# Reading a Nanobody Interface on the Acetyltransferase RimI

The target is RimI from Arthrobacter, an enzyme that acetylates ribosomal protein S18; the chain shown may be a single domain of it. The binder is a nanobody, a one-domain antibody fragment. Every structure and every binding outcome below was computed, not measured in a laboratory.

Target sequence: MTFTLRTATPEDAETLPRLHLAAWKESYGHLLPKEFFETREATMDESVERHRKALAGAYQPVLAHDNAGELVGMAFAAPSRDDDAPCSLELQMIYALRRVHGTGVGQALLDAVIGKDEAYLWVLEDNPRAQAFYRRNGFVPDGRRELLPPEWEELPEIRMVRPAVGG

Starting design: QVQLQESGGGLVQAGGSLRLSCAASGRTFIIEDLGWFRQAPGTEREFVAAIHVDTGKEYYADSVKGRFTISIDKAKNTVYLQMNSLKPEDTAVYYCAARSEWSPPSGFSYWGQGTQVTVSS

Backbone model:
Amino acid sequence: MTFTLRTATPEDAETLPRLHLAAWKESYGHLLPKEFFETREATMDESVERHRKALAGAYQPVLAHDNAGELVGMAFAAPSRDDDAPCSLELQMIYALRRVHGTGVGQALLDAVIGKDEAYLWVLEDNPRAQAFYRRNGFVPDGRRELLPPEWEELPEIRMVRPAVGG
Amino acid sequence: QVQLQESGGGLVQAGGSLRLSCAASGRTFIIEDLGWFRQAPGTEREFVAAIHVDTGKEYYADSVKGRFTISIDKAKNTVYLQMNSLKPEDTAVYYCAARSEWSPPSGFSYWGQGTQVTVSS
Repeated sequence: MTFTLRTATPEDAETLPRLHLAAWKESYGHLLPKEFFETREATMDESVERHRKALAGAYQPVLAHDNAGELVGMAFAAPSRDDDAPCSLELQMIYALRRVHGTGVGQALLDAVIGKDEAYLWVLEDNPRAQAFYRRNGFVPDGRRELLPPEWEELPEIRMVRPAVGG
Repeated sequence: QVQLQESGGGLVQAGGSLRLSCAASGRTFIIEDLGWFRQAPGTEREFVAAIHVDTGKEYYADSVKGRFTISIDKAKNTVYLQMNSLKPEDTAVYYCAARSEWSPPSGFSYWGQGTQVTVSS
């Protein structure tokens, strides 16, 4: 599969929140109630407008499109949000639709947003596929574990950290 | 990027009521959820209530259900916590908190400075 990467612009506000919801359904659909997804579908217009405003500023994720021009993945890294962060760069999001898994798109997105830098992330404890991808890229658990809020069914997450690569 | 300022704390008799307010400012368009946590001396900070900004869906800790009500004025970017039938066990510093839309791993990441609520017997 061939794919292209580019930085998002405000014109991507219509498709980006739809990609998020689709990726969440694929990854978390059996862990979260149907209402969780229905709520977000029902408020898609507000999410689109929120994304439009964010994309006009500092929020500039990298997007992946397939040959047909369909948005199939995204990633975003930014300065750490955690008070006790192990380093200054956080991989805040990386998603790829199931149909493009194994094509190299996830790797290309990761490399585009964190390069060879030291970085950390949070990942669901019950997401072995994502954890395996992060381990192949040098991330290891650092011992931190947190619960998501009740809206997210208090699903547990673990933090993973990677030193700078080939540095 | 997001600043939160609480108000409305104070001293109240058991059985009484207080209304807390939290004004959000800065890049408020990134906020998906607003909520309240509390911390009594010698304890961990605990969840009290939250509201999903877009839908108004409300979430409560079991210990406050039926007594506390969360609400939001979206035009003012302000969340409220109406606390009724207060008990001495509700005595704590109450923190306003915000969660951004960008990631499920990003829990509540923005915090206010806290406002003291003291319930006397």

Residues are numbered sequentially along each chain. The starting nanobody reaches the target with all three of its loops and some framework. In CDR1, F29 rests against target K53 and A54, while E32 pairs with target R40. In CDR2, D54 forms a salt bridge with target R50, and K57 forms one with target E35. CDR3 does the most: E101 also pairs with target R50, W102 lies over target H51, A54, Y59 and M93, P104 and P105 meet target W24 and W122, and F108 sits on target P149. The surface is mixed, with greasy and aromatic patches set among acidic and basic side chains.

## Step 1: W102L

Is the W102L variant worth synthesizing if the goal is tighter predicted binding? Yes, likely: it is predicted to bind better, and the mutation is carried forward. W102, in the middle of CDR3, covers target H51, A54, Y59 and M93. L102 keeps the first three and gives up M93. A smaller, still greasy side chain probably suits this patch, although contacts also shift elsewhere: K74 loses its salt bridge with target E46, and the backbone of F29 gains a hydrogen bond to target R50.

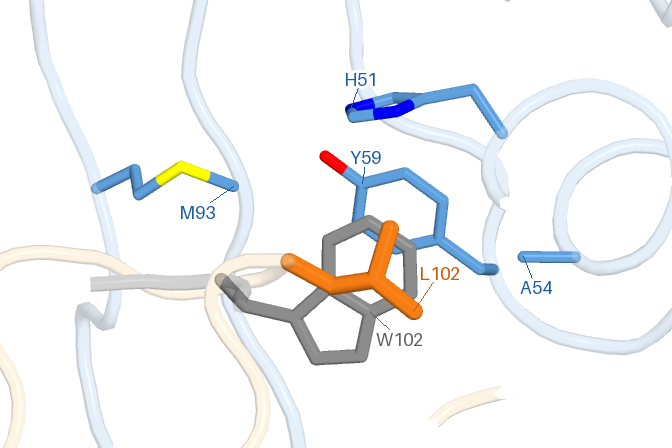
Binder residue 102 in W102L, with the old side chain in gray, the new one in orange and target residues H51, A54, Y59 and M93 in blue. The close-ups each come from a single predicted structure, whose polar contacts are dashed; some don't hold up in repeat predictions, and the text doesn't count them.

## Step 2: S106P

Does S106P sacrifice predicted binding strength? Yes, some strength is predicted to be lost, so the best design so far stays as it is. S106 lies late in CDR3, where it only grazes target R81, L148 and P149. P106 is just as loosely placed, near target W122, L148, P149 and E157. E101 even gains contacts with target R50 and H51, so the contacts do not explain the loss.

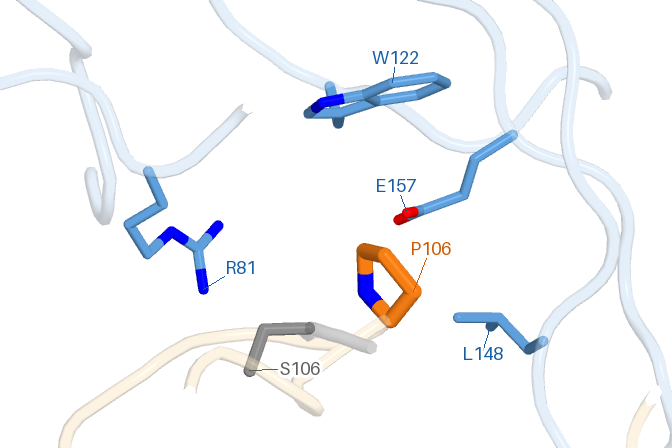
Binder residue 106 in S106P, shown with target residues R81, W122, L148 and E157.

## Step 3: P104S + S106P

Is P104S + S106P favourable or unfavourable for predicted binding? Neither: predicted binding is about the same, and the pair is not carried forward. P104 sits against target W24 and M93, and its backbone bonds to target Y95. S104 keeps only light contact, with target R81, E90, Q92 and M93. P106 now settles against target L148 and W152, while R99 loses its salt bridge with target E151. Since S106P alone was predicted to be worse, P104S may offset some of that cost, but this is only an inference from two steps.

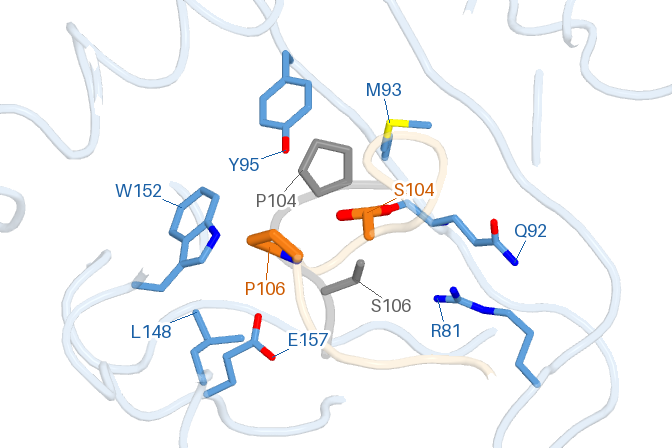
Binder residues 104 and 106 in P104S + S106P, shown with target residues R81, Q92, M93, Y95, L148, W152 and E157.

## Step 4: S106P + G107R

Is the S106P + G107R variant worth synthesizing for a predicted gain in binding? Probably not; predicted binding looks unchanged, and the best design so far stands. G107 has no side chain to offer and only brushes target L148 and P149. R107 reaches much further, forming salt bridges with target D82 and E146 and lying against target W122, though it also comes near the like-charged R81. P106 again rests on target L148 and W152. The new charge pairs may be making up for the proline, but the pair was not separated here.

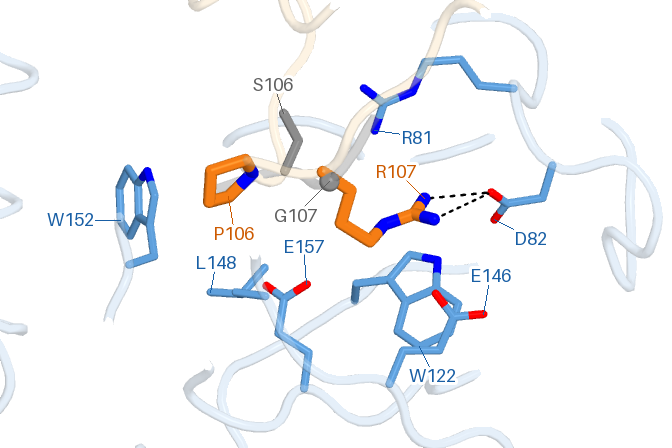
Binder residues 106 and 107 in S106P + G107R, shown with target residues R81, D82, W122, E146, L148, W152 and E157.

## Step 5: E101D

Does E101D sacrifice predicted binding strength? No, strength is predicted to be preserved, though not improved, so the mutation is not carried forward. In the best design so far, E101 pairs with target R40 and lies near the like-charged E151. The shorter D101 instead pairs with target R50 and hydrogen-bonds to target S47. Both residues carry a negative charge, and with two arginines in reach, either length probably finds a partner.

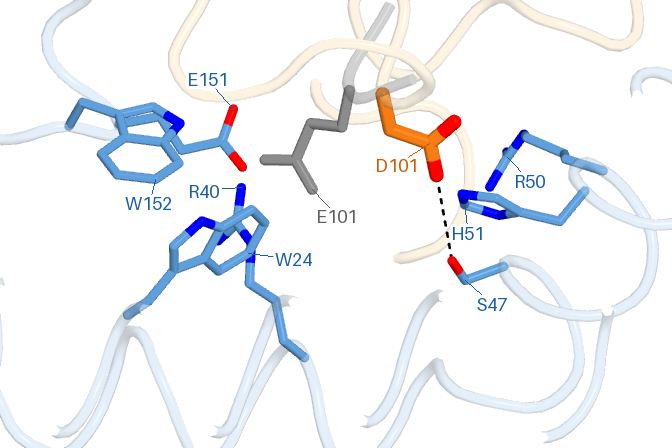
Binder residue 101 in E101D, shown with target residues W24, R40, S47, R50, H51, E151 and W152.

## Step 6: L102I

Is L102I favourable or unfavourable for predicted binding? Unfavourable: binding is predicted to be worse, and L102 stays. Both side chains touch the same target residues, H51, A54 and Y59. The two are also equal in size and similarly greasy, so the listed contacts give no reason for the loss. A difference in shape is the likeliest guess.

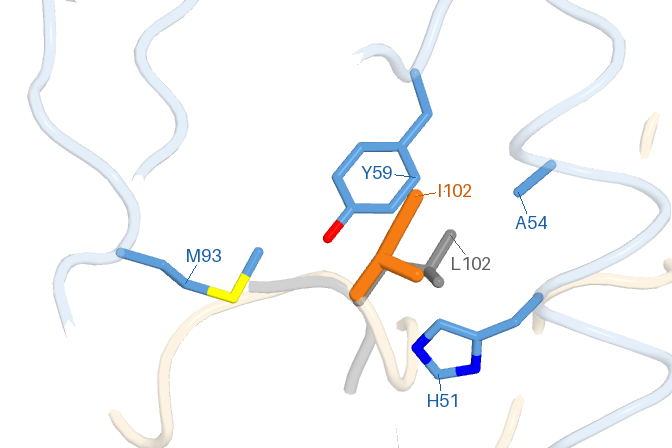
Binder residue 102 in L102I, shown with target residues H51, A54, Y59 and M93.

## Step 7: Y59M + S106V + F108W

Is the Y59M + S106V + F108W variant worth synthesizing if the goal is stronger predicted binding? No, it is predicted to bind far worse, and none of the three mutations is kept. Y59, in CDR2, rests on target P150 and E151; M59 keeps only E151. V106 makes slight contact with target W24, L148, W152 and E157, and W108 stays on target P149, as F108 did. L102 also loses target A54. Some greasy contact is lost, but the three mutations came together, so none can be singled out.

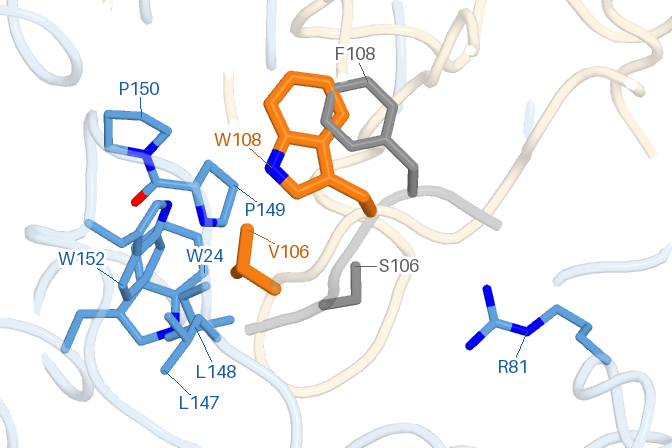
Binder residues 106 and 108 in S106V and F108W, shown with target residues W24, R81, L147, L148, P149, P150 and W152.

## Step 8: T55A + R99P

Does T55A + R99P sacrifice predicted binding strength? Yes, predicted strength drops, and the best design so far is unchanged. T55, in CDR2, has only light contact with target T39 and T43, and A55 has the same. The larger change is in CDR3: R99 forms a salt bridge with target E151 and sits near target R40, whereas P99 has no steady contact. Losing the charged side chain may matter, but the salt bridge cannot be the whole story, because steps 3 and 4 lost it with no predicted change overall.

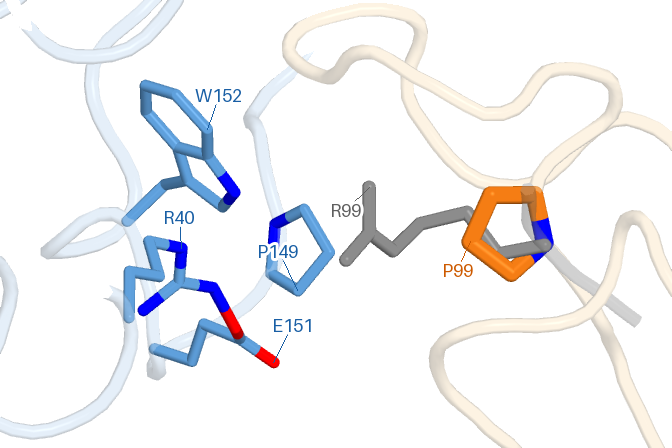
Binder residue 99 in R99P, shown with target residues R40, P149, E151 and W152.

## Step 9: F29Y + P104S + G107R

Is F29Y + P104S + G107R favourable or unfavourable for predicted binding? Favourable: binding is predicted to improve, and all three mutations are carried forward. Y29 keeps what F29 had, contact with target K53 and A54 and a backbone hydrogen bond to target R50. S104 gives up target W24, M93 and Y95, but neighbouring P105 takes up W24 and M93. R107 lies against target W122 and forms salt bridges with target E146 and E157. A positive charge pairing with two acids is a plausible source of the gain, though the three mutations were not tested apart.

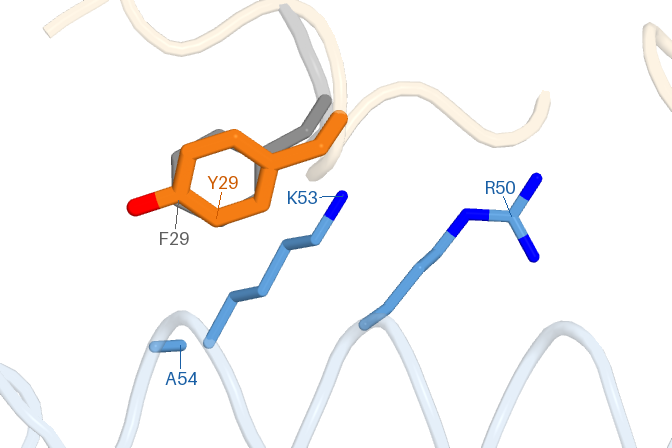
Binder residue 29 in F29Y, shown with target residues R50, K53 and A54.

## Step 10: Y29Q + S103P

Is the Y29Q + S103P variant worth synthesizing for a predicted gain in binding? No, it is predicted to bind far worse, and neither mutation is kept. Q29 still touches target K53 but loses A54 and the backbone bond to R50. S103 gives up its hydrogen bond to target R81, while P103 moves onto target Y59, F76 and Q92. Y110 also leaves R81. Swapping an aromatic ring for a polar chain and losing a polar contact could both hurt; their shares are unknown.

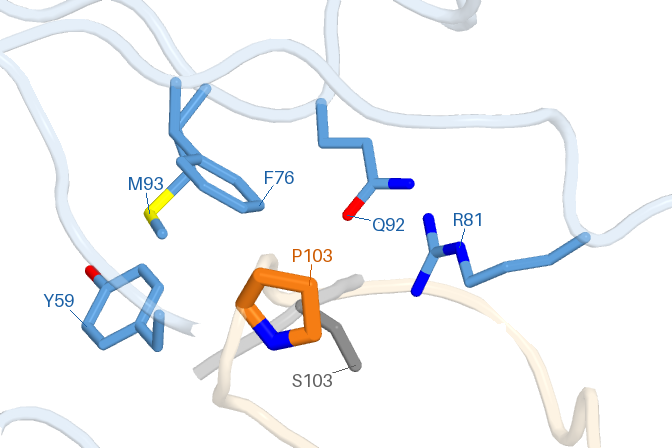
Binder residue 103 in S103P, shown with target residues Y59, F76, R81, Q92 and M93.

## Step 11: D33G

Does D33G sacrifice predicted binding strength? No, strength is predicted to be preserved, but with no gain the best design so far stays. D33, in CDR1, has one notable neighbour, target E151, which carries the same negative charge. G33 has no steady contact with the target. Removing this repulsion appears to be worth little, perhaps because it was weak to begin with.

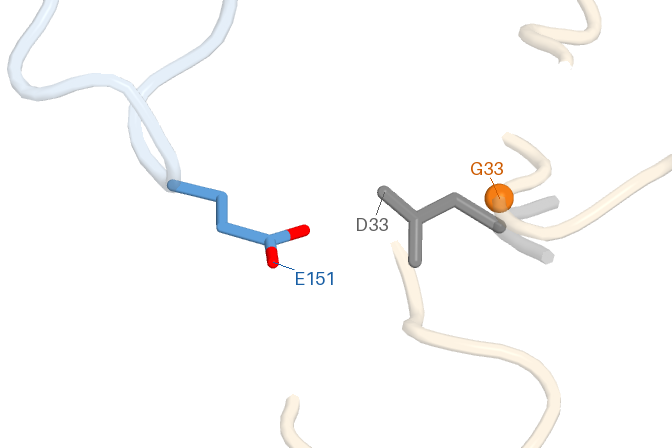
Binder residue 33 in D33G, shown with target residue E151.

## Step 12: R99A + E101D

Is R99A + E101D favourable or unfavourable for predicted binding? Unfavourable: predicted binding is worse, and both original residues stay. A99 has no steady contact, so the salt bridge from R99 to target E151 is gone. D101 pairs with target R50 but gives up E101's contacts with target S47 and H51. E101D alone looked neutral in step 5, which points towards R99A, though that test used an earlier design.

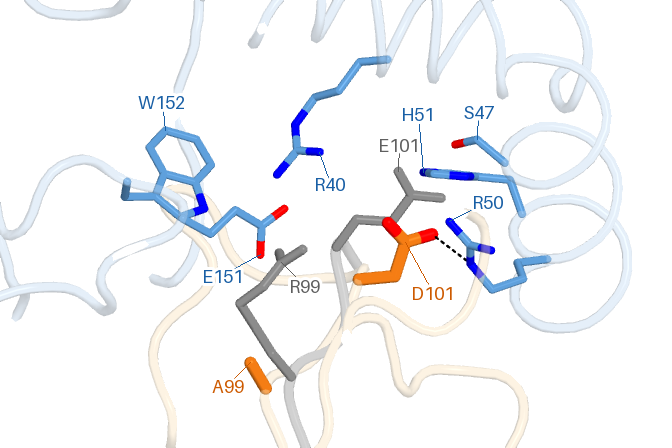
Binder residues 99 and 101 in R99A + E101D, shown with target residues R40, S47, R50, H51, E151 and W152.

## Step 13: H52F + D54P

Is the H52F + D54P variant worth synthesizing if the goal is stronger predicted binding? Yes, likely: it is predicted to bind better, and both mutations are carried forward. H52, in CDR2, only skims target T43 and E151, while F52 settles against target T39. P54 keeps D54's contact with target T43 and E46 but loses the salt bridge with target R50. More greasy contact, and one less negative charge beside acidic E46, may outweigh that loss. The two mutations share the credit.

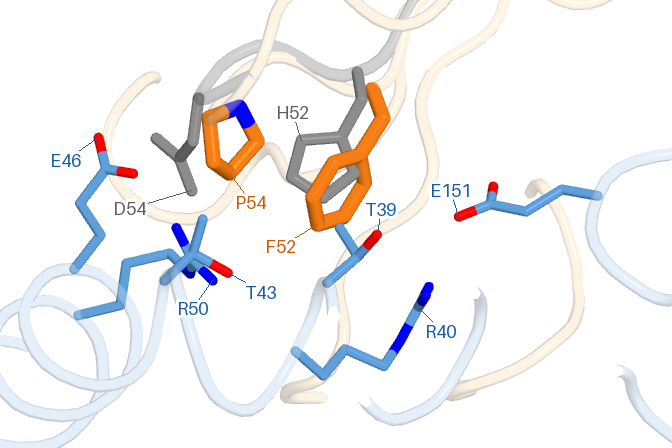
Binder residues 52 and 54 in H52F + D54P, shown with target residues T39, R40, T43, E46, R50 and E151.

## Step 14: S109A

Does S109A sacrifice predicted binding strength? No, predicted strength is preserved, and the best design so far stays. S109, near the end of CDR3, hydrogen-bonds to target R81; A109 cannot, and merely grazes it. This hydrogen bond probably adds little here.

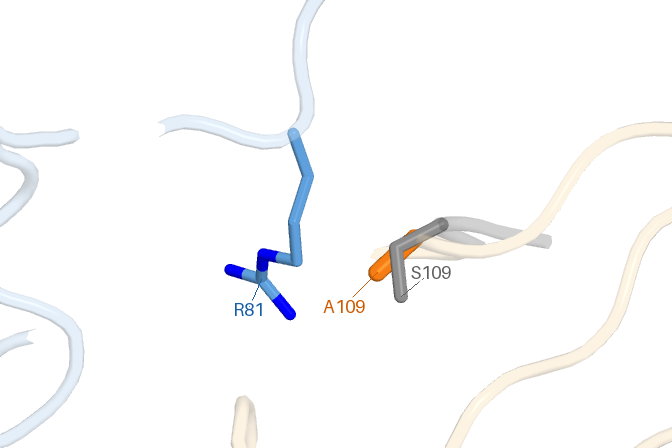
Binder residue 109 in S109A, shown with target residue R81.

## Step 15: S106P + F108Y

Is S106P + F108Y favourable or unfavourable for predicted binding? Unfavourable: binding is predicted to be far worse, and neither mutation is kept. In the best design so far, S106 touches target L148 and W152 and hydrogen-bonds to target E157. P106 keeps only W152. Y108 still sits on target P149, as F108 did, while P105 loses target W24. The lost polar contact at 106 may contribute, but the pair cannot be divided.

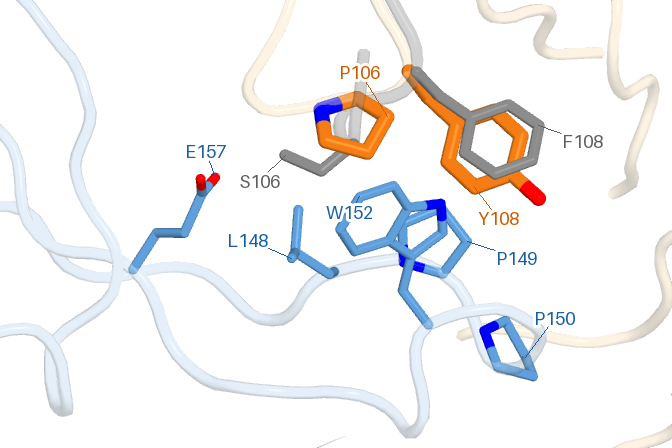
Binder residues 106 and 108 in S106P + F108Y, shown with target residues L148, P149, P150, W152 and E157.

## The design that results

The overall best is the design from step 13. It carries F29Y, H52F, D54P, W102L, P104S and G107R, and is predicted to bind far better than the starting design.

Final design: QVQLQESGGGLVQAGGSLRLSCAASGRTYIIEDLGWFRQAPGTEREFVAAIFVPTGKEYYADSVKGRFTISIDKAKNTVYLQMNSLKPEDTAVYYCAARSELSSPSRFSYWGQGTQVTVSS

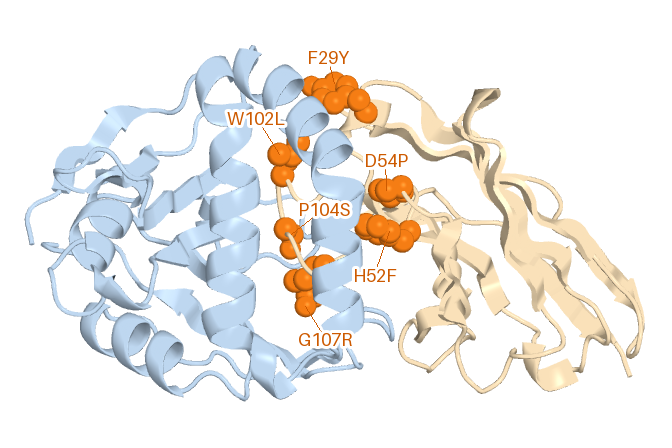
The whole final complex, with the target in pale blue, the binder in pale orange and the side chains that differ from the start as orange spheres.

## What this target wants from a binder

The predictions favor a CDR3 that mixes greasy and charged side chains. At 102, leucine is preferred to both tryptophan and isoleucine, over target H51, A54 and Y59. At 107, an arginine can reach the acids E146 and E157 beside W122; it appears in one improved and one neutral combination, so its own share is open. At 101, a negative charge facing target R50 or R40 suits, and aspartate can probably stand in for glutamate.

Keep R99, since both combinations that removed it look worse, and keep S106, since proline there never helps and looks worse on its own. F108 and Y59 are also safer left alone, though their replacements were tested only in combinations.

In CDR1, an aromatic residue at 29 suits target K53 and A54; glutamine was tried only alongside S103P, with a poor forecast. In CDR2, phenylalanine at 52 and proline at 54 work as a pair against target T39, T43 and E46. Positions 33 and 109 are predicted to tolerate change.

Finally, avoid judging a design by counting contacts. The salt bridge between K57 and target E35 appears in better, neutral and worse variants alike.